The target is a Cro/Cl family transcriptional regulator from Burkholderiales, or possibly one domain of it.

Target sequence: MDLSNYLASKKITQASFAVRLGVSQGLVYQWLTGRRPIAIDKCVAIERVTDGEVGRRDLRPADWYLIWPELAGGATGESK

Starting antibody Fv, numbered sequentially along each chain: VH: QVQLVQSGPEVKKPGTSMKISCKASGFTFADFEIQWVRQARGQRLEWIGWISPDGDRTNYAQKFQERVTITRDMSTSTAYMELSSLRSEDTAVYYCAAYDFDGELKSYWGQGTLVTVSS VL: DIQMTQSPSSLSASVGDRVTITCRASQSINNLLNWYQQKPGRAPKLLIYAASTLASGVPSRFSGSGSGTDFTLTISSLQPEDFATYYCQQDSPSSITFGQGTKLEIK

Here is the predicted structure of the unmutated complex.
């Protein structure tokens, strides 16, 4: 589920989500409007606080496979 | 005081280009995204595009993609919007606006520039 | 592009009234919806961003709600200075578009 859909479906404001992550509301706005990519550490934090409903692949759709190649499936059998 | 001061009104012939300046003072120019919006008489606001704070990214409305260029000069704290191949339907008031997304969203707006396109 | 349709196109109200203006998007924009106030001969002013967050310095009588496709701007107790045209604006990654505006006249 992408982050924008998650916040809308849970009726979570950008302000309250920003507080939960320890970031400014302005940063959340920039993420949601595509002005700034979501930093890798924030992708992990968002996945955790959303209980996996918003995954790292959802947050970095263009390049997640370069950052976390292990998420492409256990082709080698060395998955975490 | 925070100000965005735009260049004066222009009268242009169809097929020519126009370029509007927007000079910032009273705030850190490099922290702000600059947007351009126009409004024809009695019509809705129409977004033209924005340029990122560092100047590295632009985003243009599809309608303007082939005709608009937005730039900024950090040394003079001035943004520019150039529109080419002018038509009569480009007659409007053109606004620049500065947006700061750090913390609470802030915006500041220029006074507007009337551009009239007529033969 | 995502089309934004406001309702009503205009209305008249008295000082002290509760006023509601609606905005509909042609497809889901989740909560990426801003509201602007524009007075005659003046630049627009941001009132609300992210559907419900008041911009700095905006009076608390203004509020916004909604998500998905349907959004509402409410003025809880209309003041004389609230005479203006109000615009909704979507700010999705794909595009930025404005509604046609709602002209609010004070009786």

All structures and binding outcomes here come from prediction, not measurement.

The first mutant changes VH lysine 106 to glutamate, at a CDR-H3 position with no lasting hold on the target. The calculation is indifferent, so the parent sequence stays. Glutamate makes no steady contact either, which probably explains why reversing the charge matters so little.

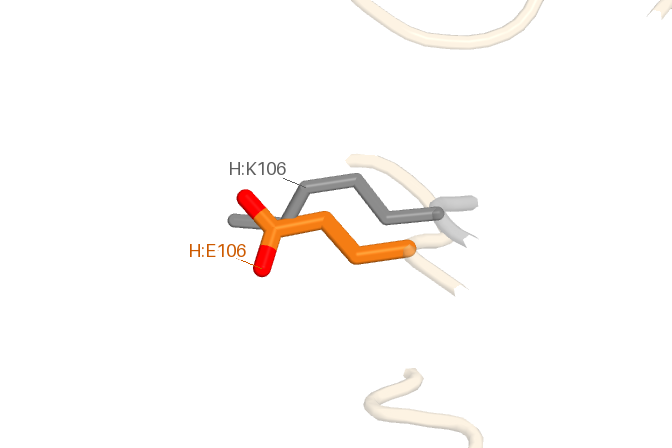
VH lysine 106 to glutamate, with the old side chain gray and the new one orange; target residues, blue in these close-ups, are too distant to appear here. Only one of the repeated predictions is pictured each time, with dashes for its possible hydrogen bonds; the discussion ignores those that don't recur across predictions.

Next comes VL aspartate 91 to glycine. This CDR-L3 aspartate forms a salt bridge with target Arg35, hydrogen-bonds to Tyr29, and lies against Tyr29 and Thr33. The swap is strongly disfavored, and no reliable binding arrangement emerges. Glycine gives up both charge and packing, and may also loosen the loop.

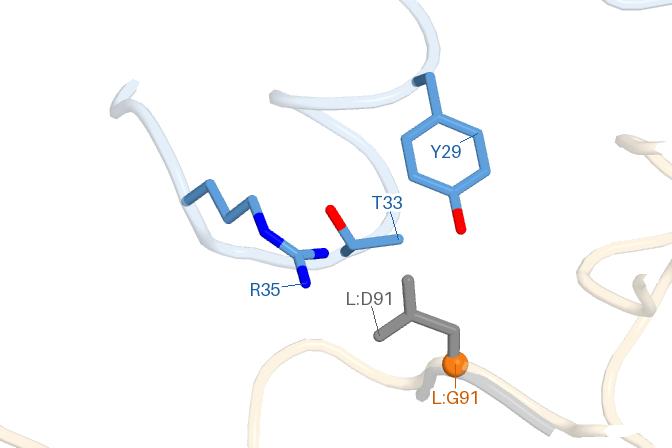
VL aspartate 91 to glycine, overlaid on the parent pose beside target Tyr29, Thr33 and Arg35.

In CDR-H3, VH phenylalanine 101 to glutamine replaces a ring resting on target Tyr29, Gln30 and Arg35. The calculation disfavors it and cannot place the antibody with confidence. A flexible amide is probably a poor substitute for a broad, nonpolar face.

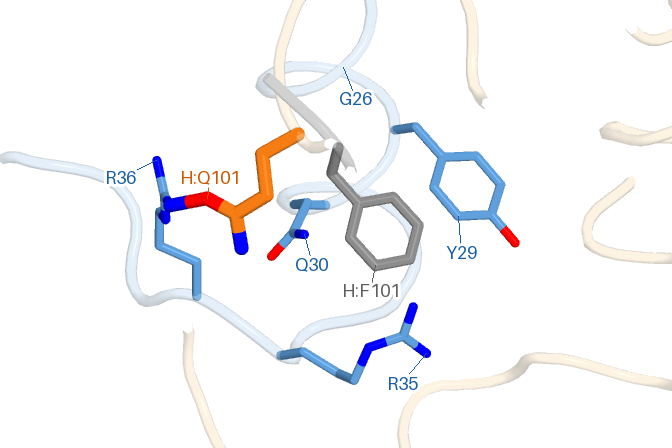
VH phenylalanine 101 to glutamine, near target Tyr29, Gln30 and Arg35.

Further along that loop, VH glutamate 104 to glycine removes a side chain with no steady target contact. This mutant is favored and becomes the parent sequence. Gly104 only grazes target Gly26, but neighboring VH Leu105 now settles against target Tyr29. The benefit may be indirect, with glycine letting the loop fit more closely.

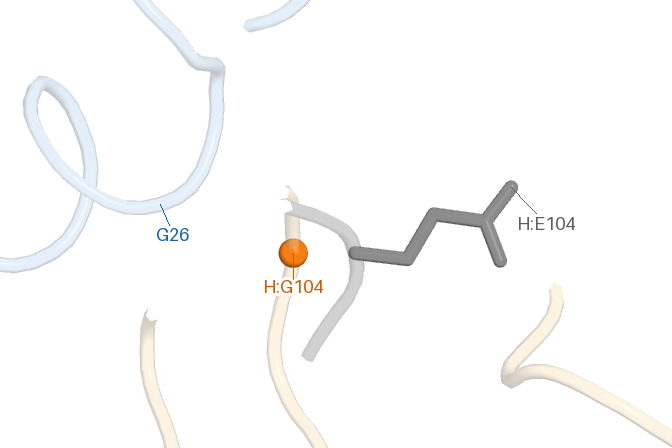
VH glutamate 104 to glycine, beside target Gly26.

VL asparagine 31 to glutamine lengthens a CDR-L1 side chain that hydrogen-bonds to target Gln14. The calculation favors this swap, and it is carried forward. The amide now bonds to the backbone of target Leu7 and Ile12. An extra methylene seems to bring it within reach of main-chain groups, which are less mobile partners than a glutamine side chain.

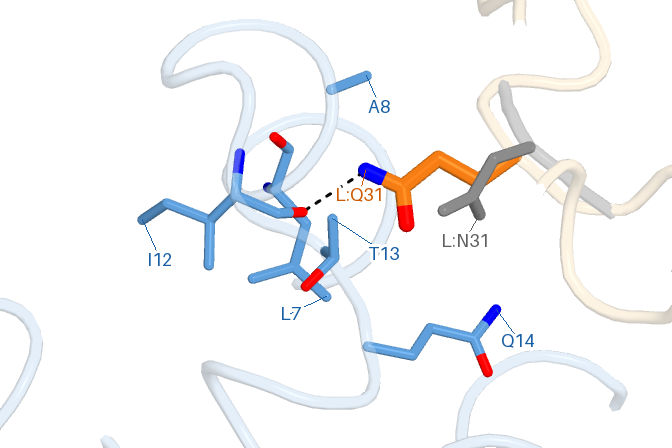
VL asparagine 31 to glutamine, among target Leu7, Ile12 and Gln14.

VL aspartate 91 to phenylalanine revisits the residue that engages target Tyr29, Thr33 and Arg35. It is heavily disfavored. The ring lies against the same residues, but the hydrogen bond and salt bridge are gone. Together with the glycine result, this suggests that the site needs the carboxylate's chemistry and that filling the space is not enough.

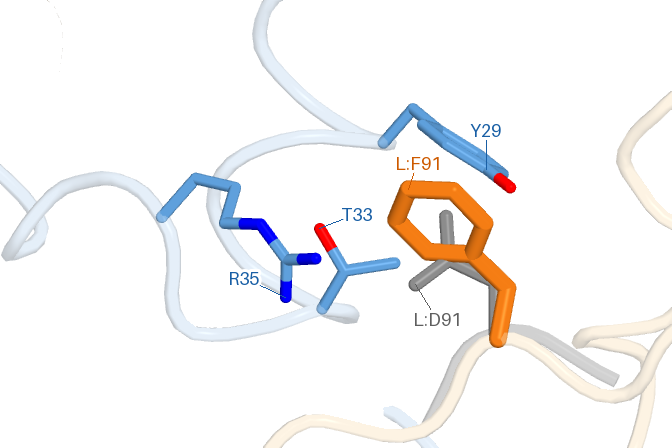
VL aspartate 91 to phenylalanine, against target Tyr29, Thr33 and Arg35.

Back in CDR-L1, VL asparagine 30 to tyrosine alters a residue that hydrogen-bonds to target Ser4 and Asn5 and leans on Ser4 and Ala8. The result is about even, and asparagine stays. Tyrosine covers Ser4, Asn5 and Ala8 without the hydrogen bonds, so added packing on this helix may offset the lost polar contacts.

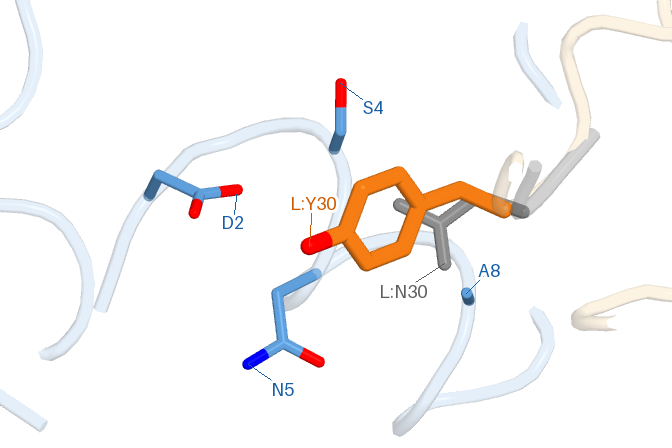
VL asparagine 30 to tyrosine, alongside target Ser4, Asn5 and Ala8.

VL serine 92 to arginine puts a long, charged side chain where serine just brushes target Thr33. The calculation shows no real preference, and the swap is not kept. Arginine finds no steady partner on the target, so its charge presumably goes unused.

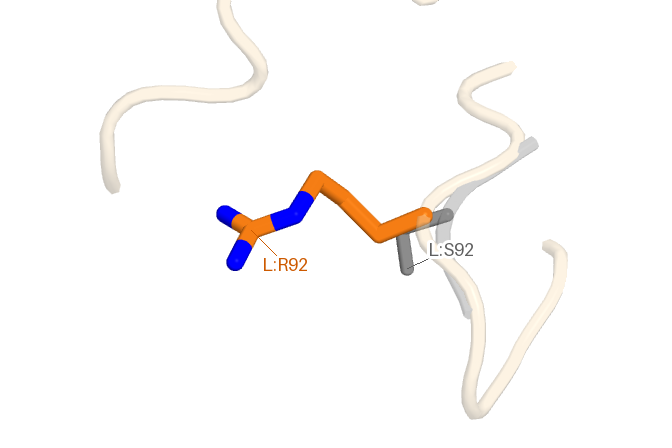
VL serine 92 to arginine, with no target residue near enough to draw.

The next mutant combines VL alanine 50 to glutamine with VL proline 93 to aspartate. The CDR-L2 alanine sits against target Gln14, and the CDR-L3 proline against Thr33. The pair is strongly disfavored, leaving no trustworthy pose. Crowding at position 50 or loss of the proline's rigidity could be responsible, but the effects cannot be separated.

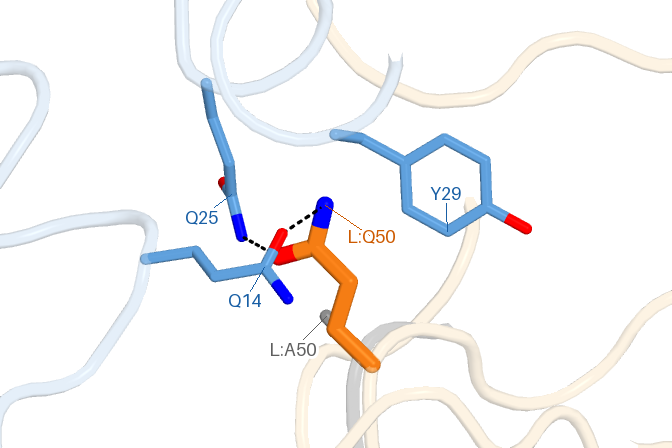
VL alanine 50 to glutamine, near target Gln14, Gln25 and Tyr29.

VL tyrosine 49 to lysine changes a framework residue lying across target Gln25 and Tyr29. This one is disfavored. Lysine retains only the Tyr29 contact, and VH Phe101 slips off that same target ring. VL Ala50 now reaches Tyr29, and the backbones of VH Phe101 and Asp102 bond to target Gln30 and Ser24 respectively, but these gains apparently do not replace the aromatic packing.

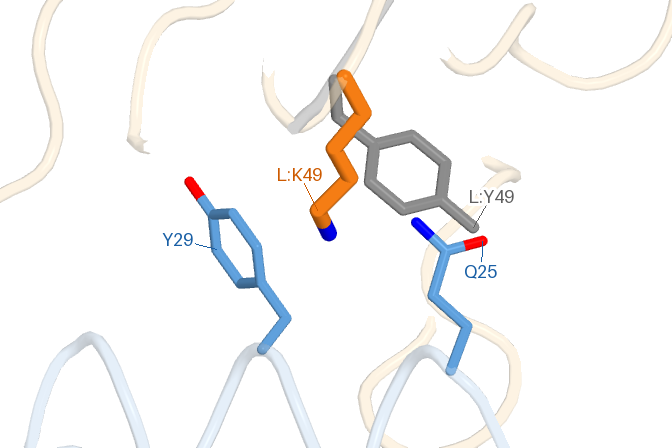
VL tyrosine 49 to lysine, beside target Gln25 and Tyr29.

VH phenylalanine 101 to tyrosine is then paired with VL glutamine 31 to asparagine, a reversion. The phenylalanine rests on target Tyr29, Gln30 and Arg35, while the glutamine bonds to the backbone of Leu7 and Ile12. The calculation disfavors this mutant by a wide margin. VH Tyr101 keeps the packing and adds a hydrogen bond to target Arg35, whereas VL Asn31 has no steady contact. The reversion probably costs something, given the earlier result there, but the tyrosine's share is unknown.

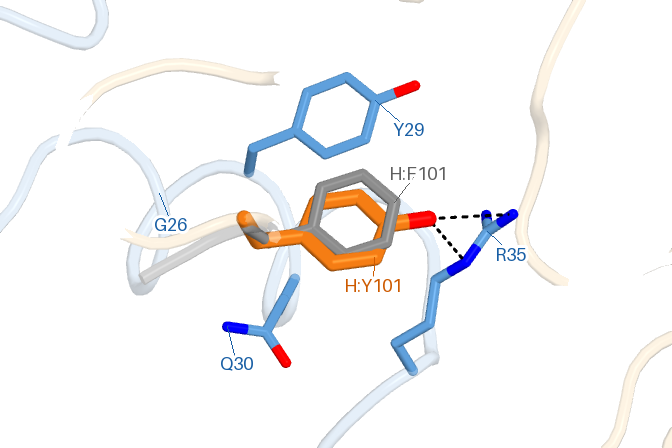
VH phenylalanine 101 to tyrosine, among target Tyr29, Gln30 and Arg35.

Another double mutant takes VH phenylalanine 101 to valine and VL tyrosine 49 to isoleucine. Both rings touch target Tyr29, with the former also on Gln30 and Arg35 and the latter on Gln25. The combination is strongly disfavored, and the complex has no dependable pose. Short, branched side chains probably cannot cover the same surface, though neither swap can be blamed alone.

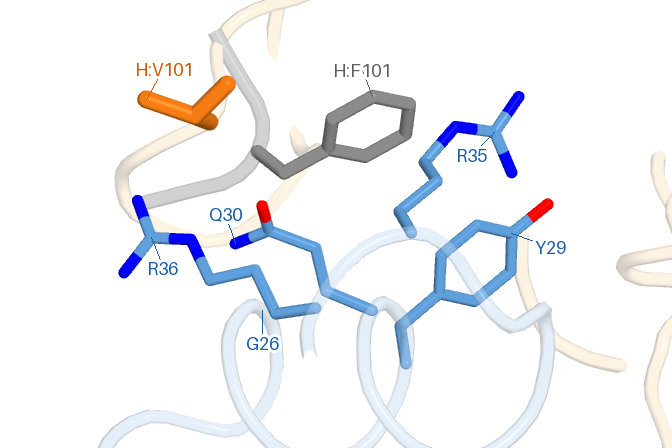
VH phenylalanine 101 to valine, overlaid on the parent pose near target Tyr29, Gln30 and Arg35.

VH aspartate 102 to glutamate arrives with VL threonine 53 to serine. The CDR-H3 aspartate hydrogen-bonds to target Gln30 and pairs with Arg36, and the CDR-L2 threonine both bonds to and presses on Gln25. The calculation favors the pair, and both swaps enter the parent sequence. VL Ser53 keeps the hydrogen bond, while VH Glu102 holds nothing steadily. The contacts do not explain the gain, and neither swap can take the credit alone.

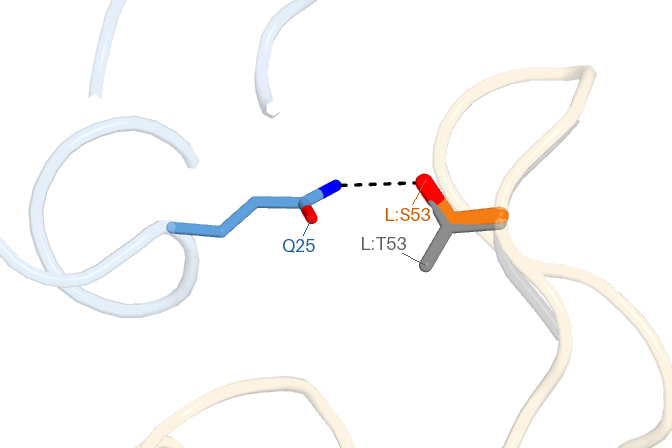
VL threonine 53 to serine, next to target Gln25.

The following mutant joins VH phenylalanine 101 to arginine with VL serine 53 to threonine. The ring now spans target Gly26, Tyr29, Gln30 and Arg35, and the serine bonds to Gln25. This pairing is sharply disfavored. The pose shifts, with VH Arg101 close to target Arg36 and VL Thr53 hardly reaching Gln25. VH Leu105 lets go of target Tyr29, VL Tyr49 of Gln25, and VL Ala50 of Gln14. Charge repulsion and loss of the ring are plausible causes, although the reversion may contribute.

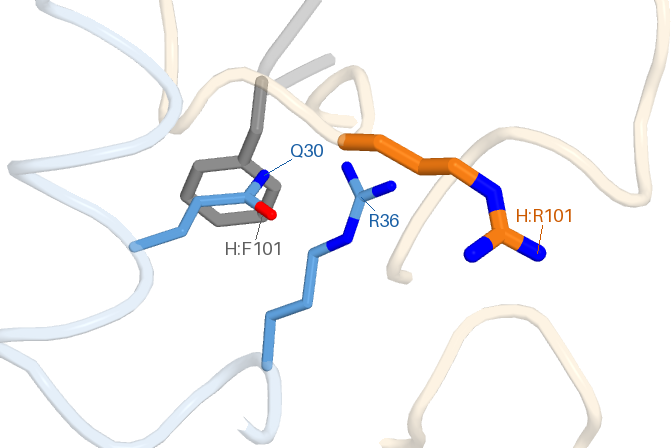
VH phenylalanine 101 to arginine, with the old binder overlaid on the new pose near target Gln30 and Arg36.

In CDR-H2, VH arginine 57 to lysine changes a residue that hydrogen-bonds to the backbone of target Arg35. It is neither favored nor disfavored, and arginine remains. Lysine bonds to the backbone of target Gly34 instead, so either long donor seems able to serve this loop.

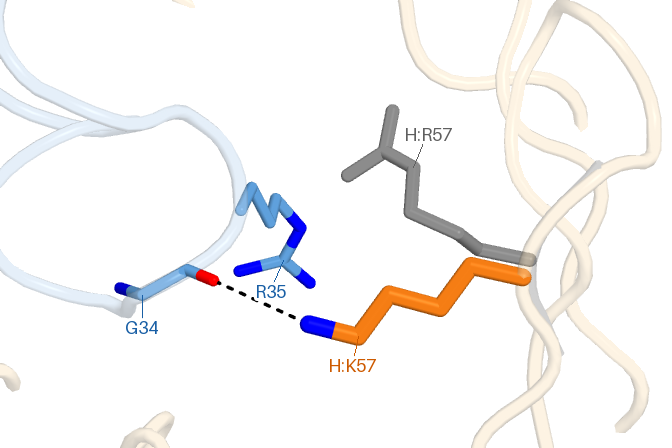
VH arginine 57 to lysine, beside target Gly34 and Arg35.

VL asparagine 30 to serine is tried together with VL alanine 50 to asparagine. The original asparagine bonds to target Ser4 and Asn5 and touches Ala8, and the alanine meets Gln14. The mutant is strongly disfavored. VL Ser30 holds only target Ser4, while VL Asn50 bonds to Gln14 and presses against Gln14 and Tyr29. VL Leu32 and Asp91 pick up target Thr33, but VH Leu105 loses Tyr29 and VL Tyr49 loses Gln25. Extra bulk at position 50 may disturb that packing, though the serine could matter too.

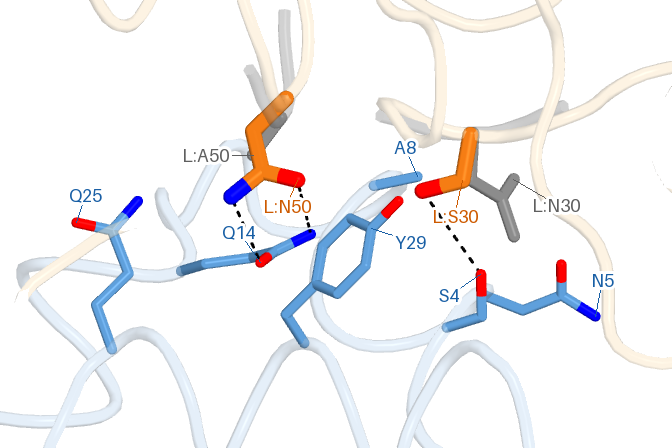
VL asparagine 30 to serine and alanine 50 to asparagine, with target Ser4, Asn5, Ala8, Gln14 and Tyr29.

VL serine 92 to threonine adds a methyl group to a residue in glancing contact with target Thr33. The calculation favors it, and it joins the parent sequence. Threonine's contact is just as faint, so the interface offers no clear explanation. The branched side chain might steady CDR-L3.

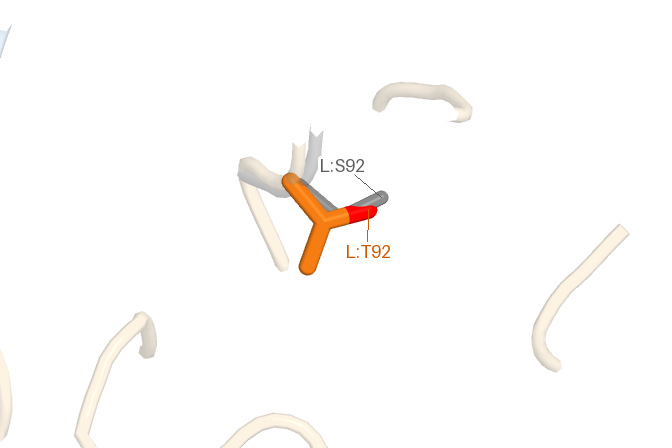
VL serine 92 to threonine, with no target residue close enough to show.

VH glycine 103 to alanine is combined with VL proline 93 to threonine. The glycine makes main-chain hydrogen bonds to the backbone of target Gln25 and Gly26, and the proline rests on Thr33. This mutant is disfavored. VL Thr93 still meets target Thr33, but VH Ala103 has no steady contact and VL Leu32 leaves target Leu32. VH Glu102 gains hydrogen bonds to target Ser24 and Gln30 and a salt bridge to Arg36, evidently without making up the loss. The new methyl may prevent close backbone pairing, but that swap is not tested alone.

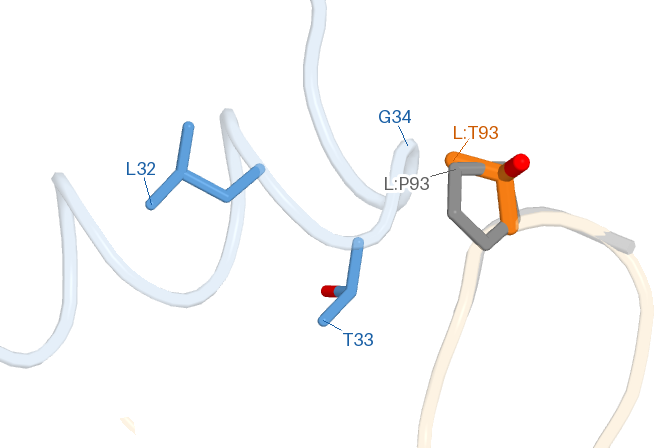
VL proline 93 to threonine, near target Leu32, Thr33 and Gly34.

The best design is therefore the parent sequence carrying VH Glu102 and Gly104 with VL Gln31, Ser53 and Thr92. The calculation strongly favors it over the starting antibody and is confident of its interface.

Final sequence: VH: QVQLVQSGPEVKKPGTSMKISCKASGFTFADFEIQWVRQARGQRLEWIGWISPDGDRTNYAQKFQERVTITRDMSTSTAYMELSSLRSEDTAVYYCAAYDFEGGLKSYWGQGTLVTVSS VL: DIQMTQSPSSLSASVGDRVTITCRASQSINQLLNWYQQKPGRAPKLLIYAASSLASGVPSRFSGSGSGTDFTLTISSLQPEDFATYYCQQDTPSSITFGQGTKLEIK

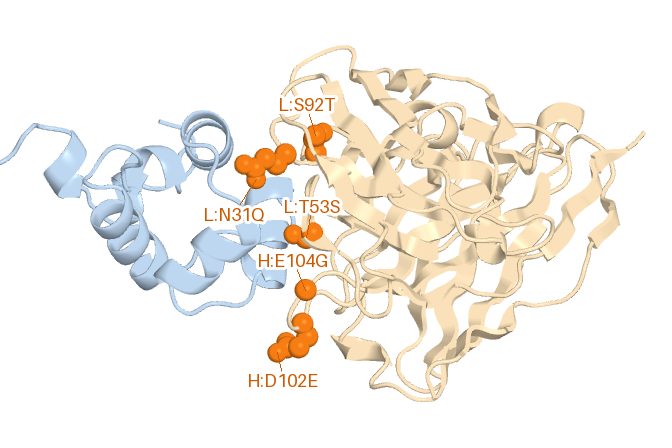
The final complex, with the target pale blue, the antibody pale orange and the changed side chains as orange spheres.

The predictions favor a binder built around target Tyr29 and Arg35. VL Asp91 supplies a carboxylate that engages both, supported by VH Glu33 on the arginine and VL Asn34 on the tyrosine. They also favor aromatic rings at VH Phe101, which spans target Gly26 to Arg35, and at VL Tyr49, beside Gln25. Glycine at VH 104, and probably at 103, appears to let CDR-H3 lie close to the target helix, with VH Leu105 on Tyr29.

Around this core, the calculation prefers glutamine at VL 31 to reach the backbone of target Ile12, and threonine at VL 92. It accepts arginine or lysine at VH 57, asparagine or tyrosine at VL 30, and serine at VL 53 as a partner for target Gln25. The predictions argue against removing the charge at VL 91 or giving up either ring. More tentatively, since the evidence comes from paired swaps, they discourage enlarging VL Ala50, replacing VL Pro93, or placing a positive charge near target Arg36.